The target was an archaeal Impact N-terminal domain-containing protein, or possibly one domain of it. Its site combined a β-strand near the N-terminus, a helix near the C-terminus and nearby loops.

Target sequence: MKELSAIKYEVRKSRFFAHLYLIESEDDVAAINGIQREMYKKAAHHCYAARYPSGNSGSTAFGNDGEVGRPGRVLLDILIQKNLGSHCLAVSRVFGGIKLGPAGVSRAFRDAGNAAVEHYLESGSVSGDSS

Starting design, an 88-residue minibinder: RLTATASLDGDRVRAVVRDPAGRRLAAFAVPVAMLTADPEDAVTLTFYRRDPPDSPPVNVRVSSDRAYLTLDVEVEGERRLVRARIRR

Folding the sequences together gives this model.
Amino acid sequence: MKELSAIKYEVRKSRFFAHLYLIESEDDVAAINGIQREMYKKAAHHCYAARYPSGNSGSTAFGNDGEVGRPGRVLLDILIQKNLGSHCLAVSRVFGGIKLGPAGVSRAFRDAGNAAVEHYLESGSVSGDSS
Amino acid sequence: RLTATASLDGDRVRAVVRDPAGRRLAAFAVPVAMLTADPEDAVTLTFYRRDPPDSPPVNVRVSSDRAYLTLDVEVEGERRLVRARIRR
Repeated sequence: MKELSAIKYEVRKSRFFAHLYLIESEDDVAAINGIQREMYKKAAHHCYAARYPSGNSGSTAFGNDGEVGRPGRVLLDILIQKNLGSHCLAVSRVFGGIKLGPAGVSRAFRDAGNAAVEHYLESGSVSGDSS
Repeated sequence: RLTATASLDGDRVRAVVRDPAGRRLAAFAVPVAMLTADPEDAVTLTFYRRDPPDSPPVNVRVSSDRAYLTLDVEVEGERRLVRARIRR
């Protein structure tokens, strides 16, 4: 597996640490979840979504780790919309003391996840647009 | 000095920040709805760069006044204010 991007998104003192990885299998997803927990020990929630090749179609996985707002599904939708089929998007949240509510949490995970994906895609787009 | 571009893409504003050599320091999109900022609701992003390894991170605090995106950019403790007109 390979890290493609890393960003921190901060809103209302909550911090969202988003990482995008290129992956080959479900074993890489398990490894990434371990890395996120070790890297962000203060985070209360380690959410993720993954897509990877499996036969003629892909397989998916996602998890909310007890967070409200269905962040795992939100992150999976980003991978689908951006056609990232061999990737894991992992976002760890450190609570900032100000509640966002379920809709606010969903929005923050979407914006953090999108920032990681956009950061990666802009780098790739530049290399592909040289002529 | 830094430069930035901003454009409206549906319900989001896309922005790119570049260094004096023209290299991209940050690229992102934020919802238009977040740009009507109360300063207490401002969004901050940090971009960690891995190529080359150990590149310093780029911090960007985002605000707007409808026509312009204002970016408070910090790299290696130096802060720069960069503005870009939001183009359609």

All structures and shifts in binding were computed, and none was measured.

The binder's fourth strand paired with the target strand, with backbone hydrogen bonds from Thr44, Thr46 and Tyr48 to target Glu10, Lys8 and Ala6, respectively. Binder Val43 and Leu45 rested on target Tyr9, and Phe47 on target Ile7 and His119. Salt bridges tied binder Arg12, Arg14 and Arg24 to Asp111, Glu118 and Glu122 of the target helix, while binder Asp41 and Arg50 paired with target Arg12 and Glu3. Each mutant was made from, and compared with, the best design so far, called the incumbent.

The first mutant, Met34Arg, left predicted affinity about the same and was not kept. In a binder loop, the methionine had only grazed target Val11. Arginine lay more fully against that valine but brought its positive charge near target Arg107, so better packing and repulsion may have cancelled out.

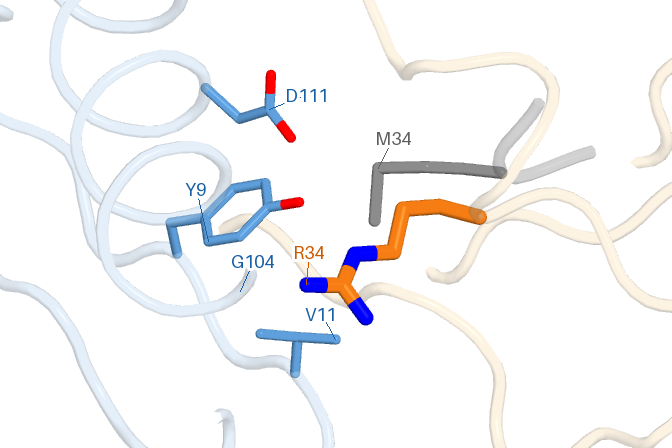
Met34Arg, with the old side chain in gray, the new one in orange, and target Tyr9, Val11, Gly104 and Asp111 in blue. These views use one predicted model apiece and draw its polar contacts as dashes; the discussion ignores those that don't recur across predictions.

Asp41Glu scored level with the starting design, which remained the incumbent. Either acid at this loop position formed a salt bridge with target Arg12, suggesting that the flexible pair could accommodate an extra methylene group.

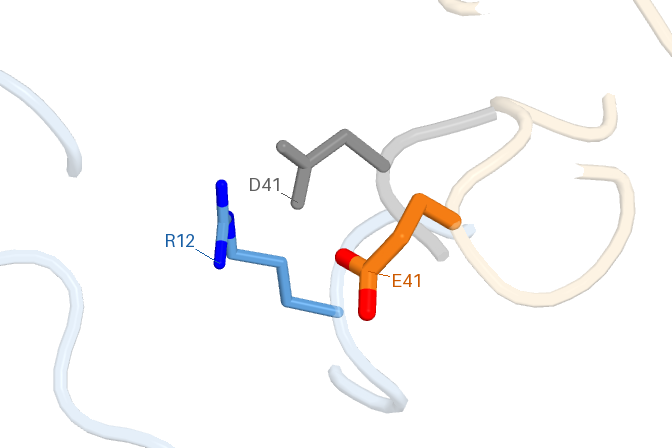
Asp41Glu beside target Arg12.

Thr36Gly/Thr44Lys/Tyr48Glu was predicted to improve binding and became the incumbent. Loop position 36 had no lasting contact with the target before or after. On the fourth strand, Lys44 kept the backbone hydrogen bond to target Glu10 and now also lay against it, a plausible fit for a long, positive side chain. Glu48 kept the backbone bond and packing with target Ala6, gave up the tyrosine's contact with Ile7, and added a hydrogen bond from its backbone to target His119. Elsewhere, binder Asp41 lost its salt bridge. The three changes were carried forward together, and none could be credited alone.

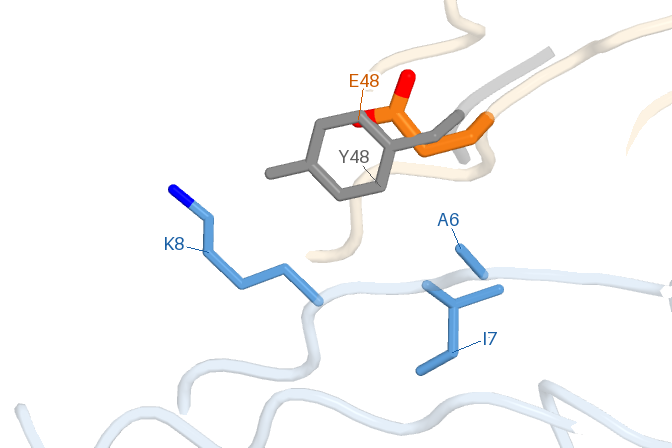
Tyr48Glu with target Ala6, Ile7 and Lys8.

With Arg12Gln, predicted affinity decreased sharply. This arginine, on the binder's second strand, had formed a salt bridge with target Asp111 and leaned on target Arg110 despite their like charges. The mutant could not be placed reliably on the target. Neutral glutamine removed both attraction and repulsion, and the attraction apparently mattered more.

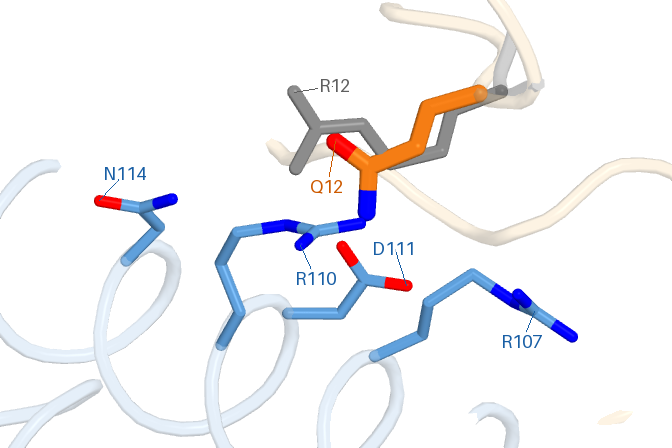
Arg12Gln overlaid on the incumbent's pose, with target Arg107, Arg110, Asp111 and Asn114.

Asp41Asn scored far below the incumbent, and its binding mode was uncertain. By now Asp41 only brushed target Arg12, Lys13 and Ile98, so direct contacts did not explain so large a loss. Its negative charge may still have attracted the basic residues from a distance, consistent with the earlier tolerance of glutamate.

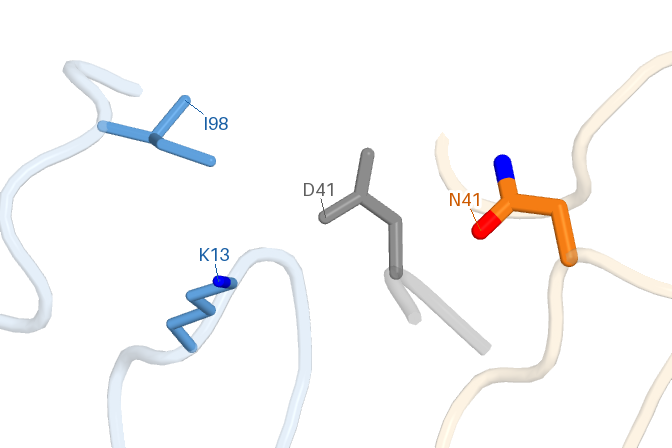
Asp41Asn overlaid on the incumbent's pose, near target Lys13 and Ile98.

Pro31Ser/Phe47Gln/Glu48Phe was predicted to impair binding severely, and no dependable complex emerged. Pro31, on the third strand, had made only glancing contact with target Tyr9 and Asp111. Phe47 had sat against target Ile7 and His119, and Glu48 had bonded to Ala6 and His119. Putting a polar amide in place of the nonpolar ring at 47 was a plausible cause, though the other changes could have contributed.

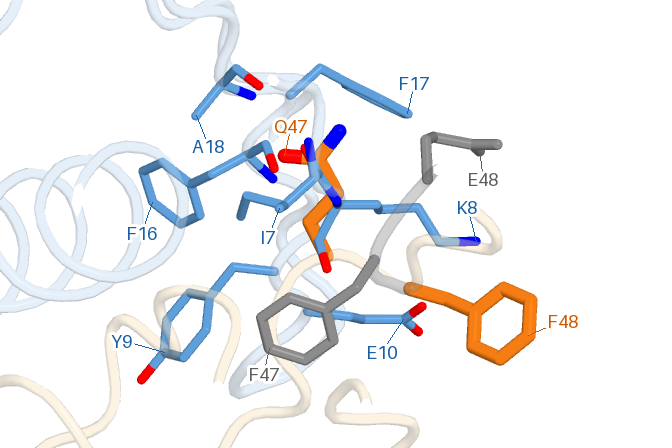
Phe47Gln and Glu48Phe overlaid on the incumbent's pose, with target residues including Ile7, Lys8, Tyr9 and Phe17.

Arg24Lys brought a large decrease in predicted affinity. Like arginine, lysine at this loop position lay against target Glu122 and formed a salt bridge with it. Elsewhere, binder Ala27 and Pro31 gained packing on the target helix, while Met34 lost its packing on target Arg12, Val43 its packing on Val11, and Glu48 its bond to His119. The local contacts offered no explanation, though lysine's shorter reach may have altered how the binder sat.

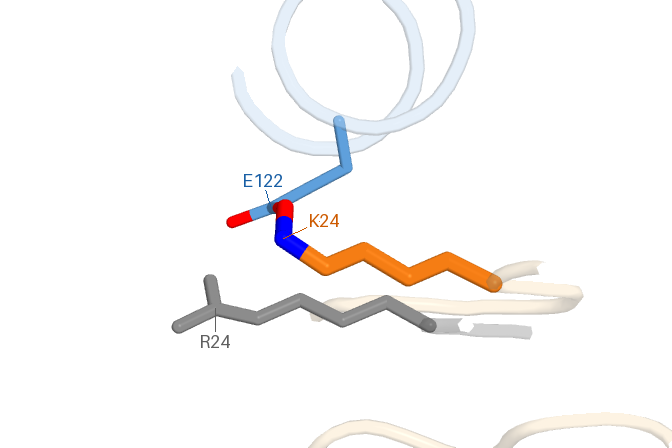
Arg24Lys next to target Glu122.

Arg24His/Leu45Glu/Arg50Lys scored far below the incumbent and had no well-defined placement. The original residues had supplied a salt bridge to target Glu122, packing on Tyr9 and a salt bridge to Glu3, respectively. A mostly neutral histidine would pair poorly with an acid, and a glutamate would be costly to bury against a ring, but these effects were not separated.

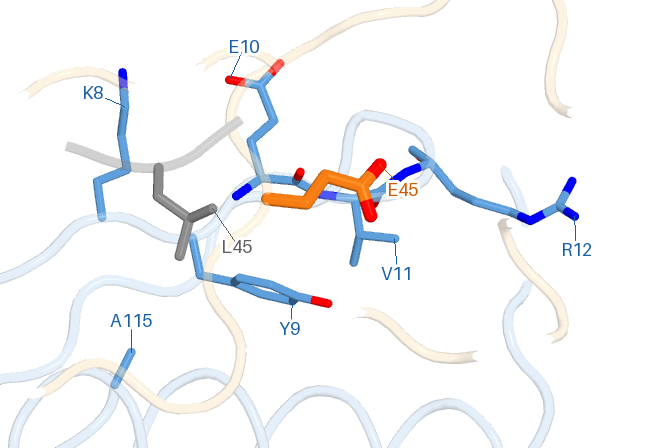
Leu45Glu overlaid on the incumbent's pose, with target Lys8 through Arg12 and Ala115.

Glu48Leu was predicted to impair binding greatly. Leucine kept the backbone bond to target Ala6 and extended its packing to Ile7 and Lys8, but the binder shifted. Its Arg12 traded target Asp111 for Glu118, Arg24 lost its packing on target Glu122, and Asp41 regained its salt bridge. More local packing was therefore no guarantee of a better design. Glutamate's charge may have suited the neighborhood of target Lys8, although no salt bridge was seen there.

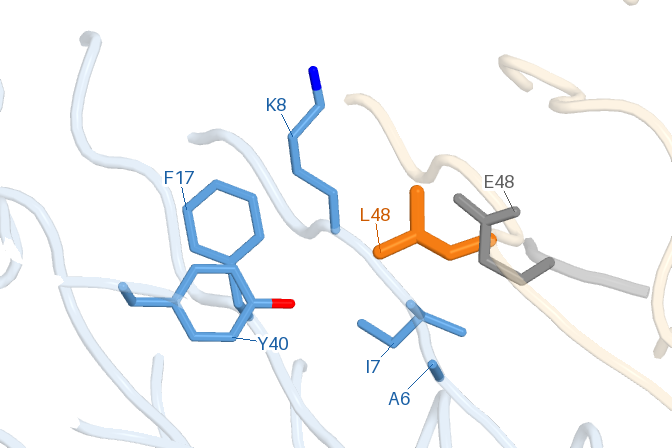
Glu48Leu with target Ala6, Ile7, Lys8, Phe17 and Tyr40.

Met34Arg, tried again on the present incumbent, decreased predicted affinity steeply and gave no trustworthy arrangement of the chains. Methionine now nestled against target Val11 and Arg12, whereas at the start it had hardly reached the target. The same change thus probably had more packing to disrupt, besides adding positive charge to a basic patch.

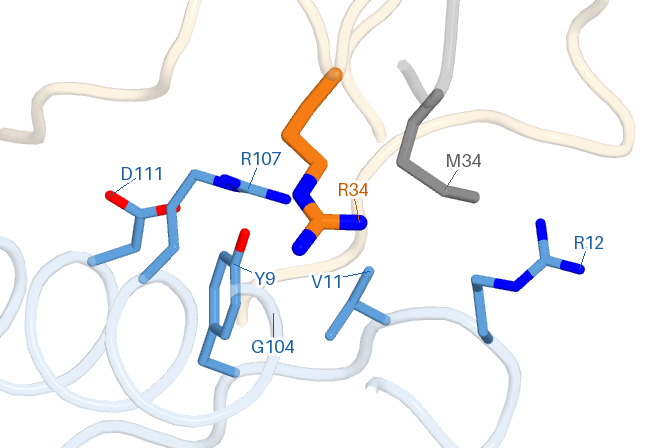
Met34Arg among target residues including Val11, Arg12 and Arg107.

Thr46Arg scored far below the incumbent, with the binder's position unresolved. Threonine, in the middle of the paired strand, had shared a backbone hydrogen bond with target Lys8 and rested against it. Arginine presumably repelled that lysine, and it also lacked the β-branching that suits threonine to strands.

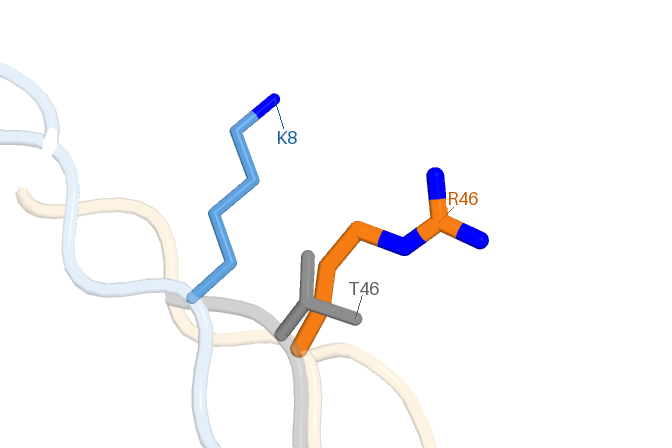
Thr46Arg opposite target Lys8.

For Ala29Arg/Pro31Gln/Met34Trp, predicted affinity decreased greatly, and no convincing complex was found. Ala29 and Pro31 on the third strand had skimmed target Tyr9 and Asp111, while Met34 had lain on Val11 and Arg12. Every replacement was larger, so crowding was a possible cause, though no one change could be blamed.

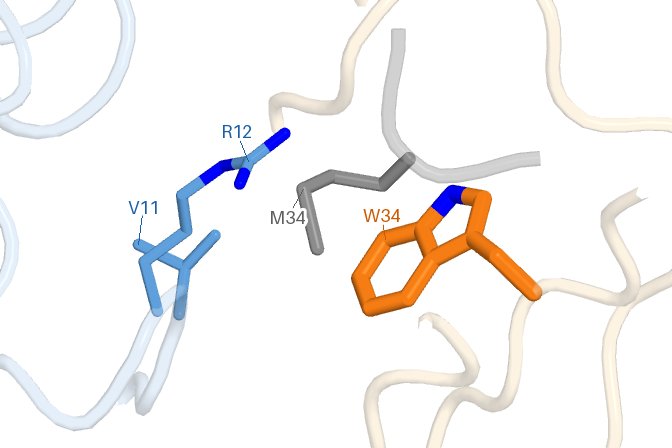
Met34Trp overlaid on the incumbent's pose, beside target Val11 and Arg12.

Arg12Asn was predicted to impair binding heavily and left the docking uncertain. Short, neutral asparagine could not reproduce arginine's salt bridge with target Asp111 and was unlikely to match its packing on Arg110. As with glutamine, the result pointed to a need for charge and reach.

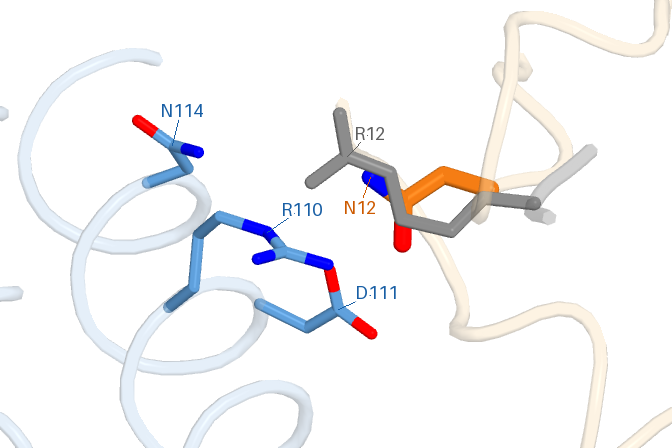
Arg12Asn overlaid on the incumbent's pose, with target Arg110, Asp111 and Asn114.

Arg12Val/Thr46Glu/Arg50Lys scored far below the incumbent and could not be positioned with confidence. In principle, Glu46 could have attracted target Lys8, the threonine's former partner, and Lys50 could have preserved the salt bridge to target Glu3. Given the single mutants at position 12, losing the bridge to target Asp111 may have been enough to mask any benefit.

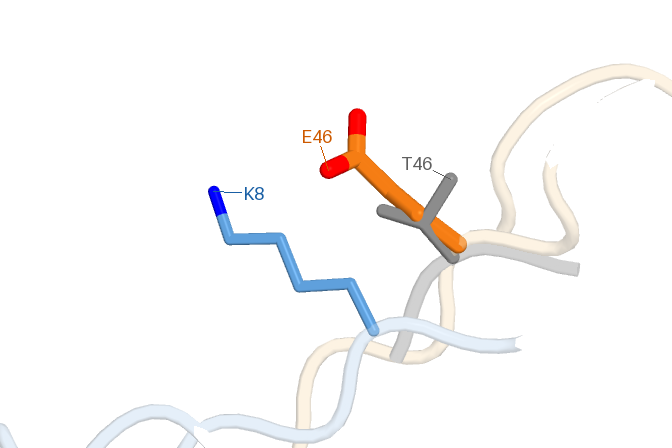
Thr46Glu opposite target Lys8.

Arg12Asn/Ala29His/Ala33Gly caused a large decrease in predicted affinity. The binder moved, and Asn12 made no stable contact where arginine had engaged target Arg110 and Asp111. His29 only grazed target Asp111 and Glu118, loop residue Gly33 lost alanine's faint contact with target Arg12, and Glu48 lost its bond to His119. The added changes evidently did not rescue Arg12Asn.

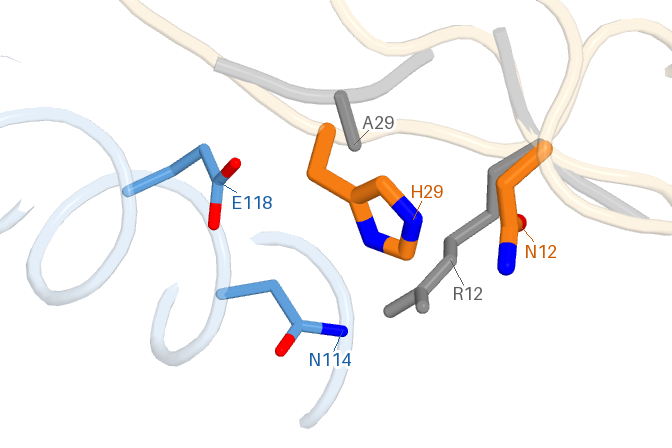
Arg12Asn and Ala29His with target Asn114 and Glu118, the incumbent overlaid on the mutant's pose.

Phe47Leu increased predicted affinity, and this mutant became the incumbent. Leucine sat against target Ile7 and His119, as phenylalanine had. Further along the binder, Arg49 gained a hydrogen bond to the backbone of target Ser123, and Arg50 gained packing on target Glu3 and a backbone bond with Leu4. Binder Thr46 lost its packing on Lys8, and Glu48 its bond to His119. A smaller side chain that was still nonpolar may have let this end of the strand settle closer and extend the pairing.

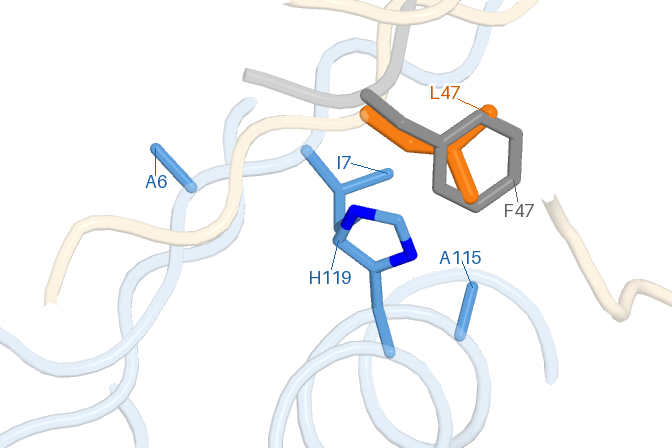
Phe47Leu with target Ala6, Ile7, Ala115 and His119.

On this new background, Met34Arg was predicted to impair binding severely, and no reliable binding mode appeared. Methionine had again been resting on target Val11 and Arg12. Arginine had thus been tolerated only in the starting design, perhaps because the methionine there contributed so little.

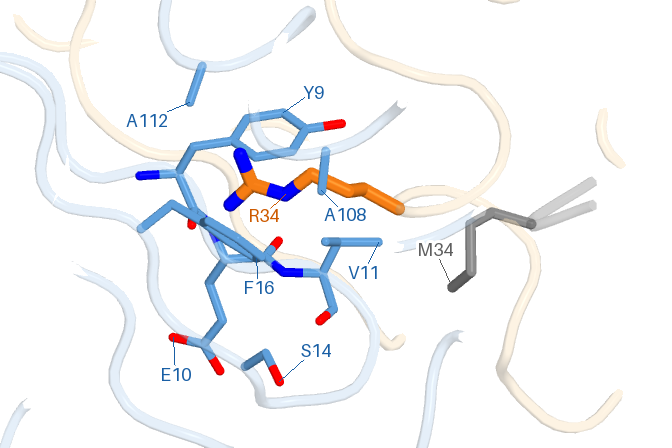
Met34Arg overlaid on the incumbent's pose, with target residues including Tyr9, Glu10 and Val11.

Ala29Ser scored far below the incumbent, with no clear placement on the target. Alanine had only lightly touched target Tyr9 and Asp111, so its contacts did not account for the loss. The added hydroxyl may have lacked a partner in a partly buried spot.

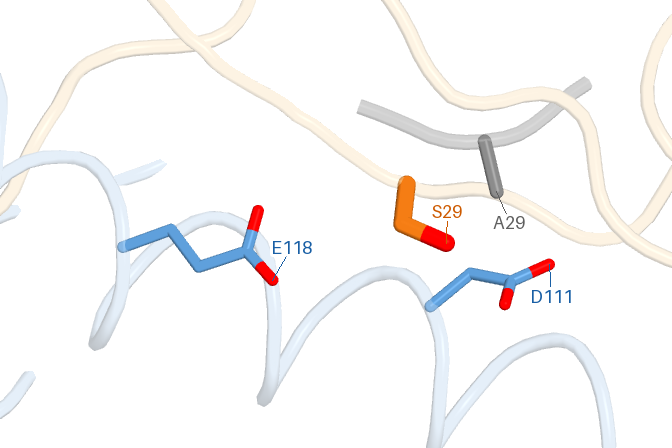
Ala29Ser overlaid on the incumbent's pose, near target Asp111 and Glu118.

The best design overall was the Phe47Leu incumbent. It carried Thr36Gly/Thr44Lys/Phe47Leu/Tyr48Glu relative to the starting design and scored far above it in predicted binding.

Final sequence: RLTATASLDGDRVRAVVRDPAGRRLAAFAVPVAMLGADPEDAVKLTLERRDPPDSPPVNVRVSSDRAYLTLDVEVEGERRLVRARIRR

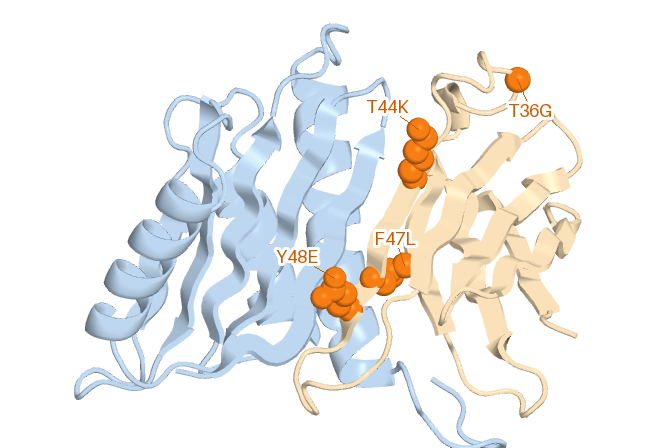
The final complex, with the target in pale blue, the binder in pale orange and the side chains that differ from the start as orange spheres.

Taken together, the predictions favored a binder that paired its backbone along the target's N-terminal strand, through positions 44, 46 and 48 and onward to Arg50 and Asp51 at target Leu4. They favored nonpolar side chains alongside that pairing: Val43 and Leu45 on target Tyr9, Met34 on target Val11 and Arg12, and leucine over phenylalanine at 47, against target Ile7 and His119. On the strand's other face, the preferred set was Lys44 beside target Glu10, Thr46 opposite Lys8, and glutamate rather than leucine at 48, although Lys44, like Gly36, was never tested alone.

Around this core, the predictions favored complementary charges. Binder Arg12, Arg14 and Arg24 met the helix acids Asp111, Glu118 and Glu122, with single mutants supporting arginine at 12 and 24. Binder Arg50 paired with target Glu3, Asp51 with target Lys2, and Asp11 with target Arg107 and Arg110, and an acid was preferred at 41. The changes to avoid, according to the predictions, were neutral residues at 12 or 41, lysine at 24, serine at 29, and arginine at 34 or 46, where it would face the target's own positive charges.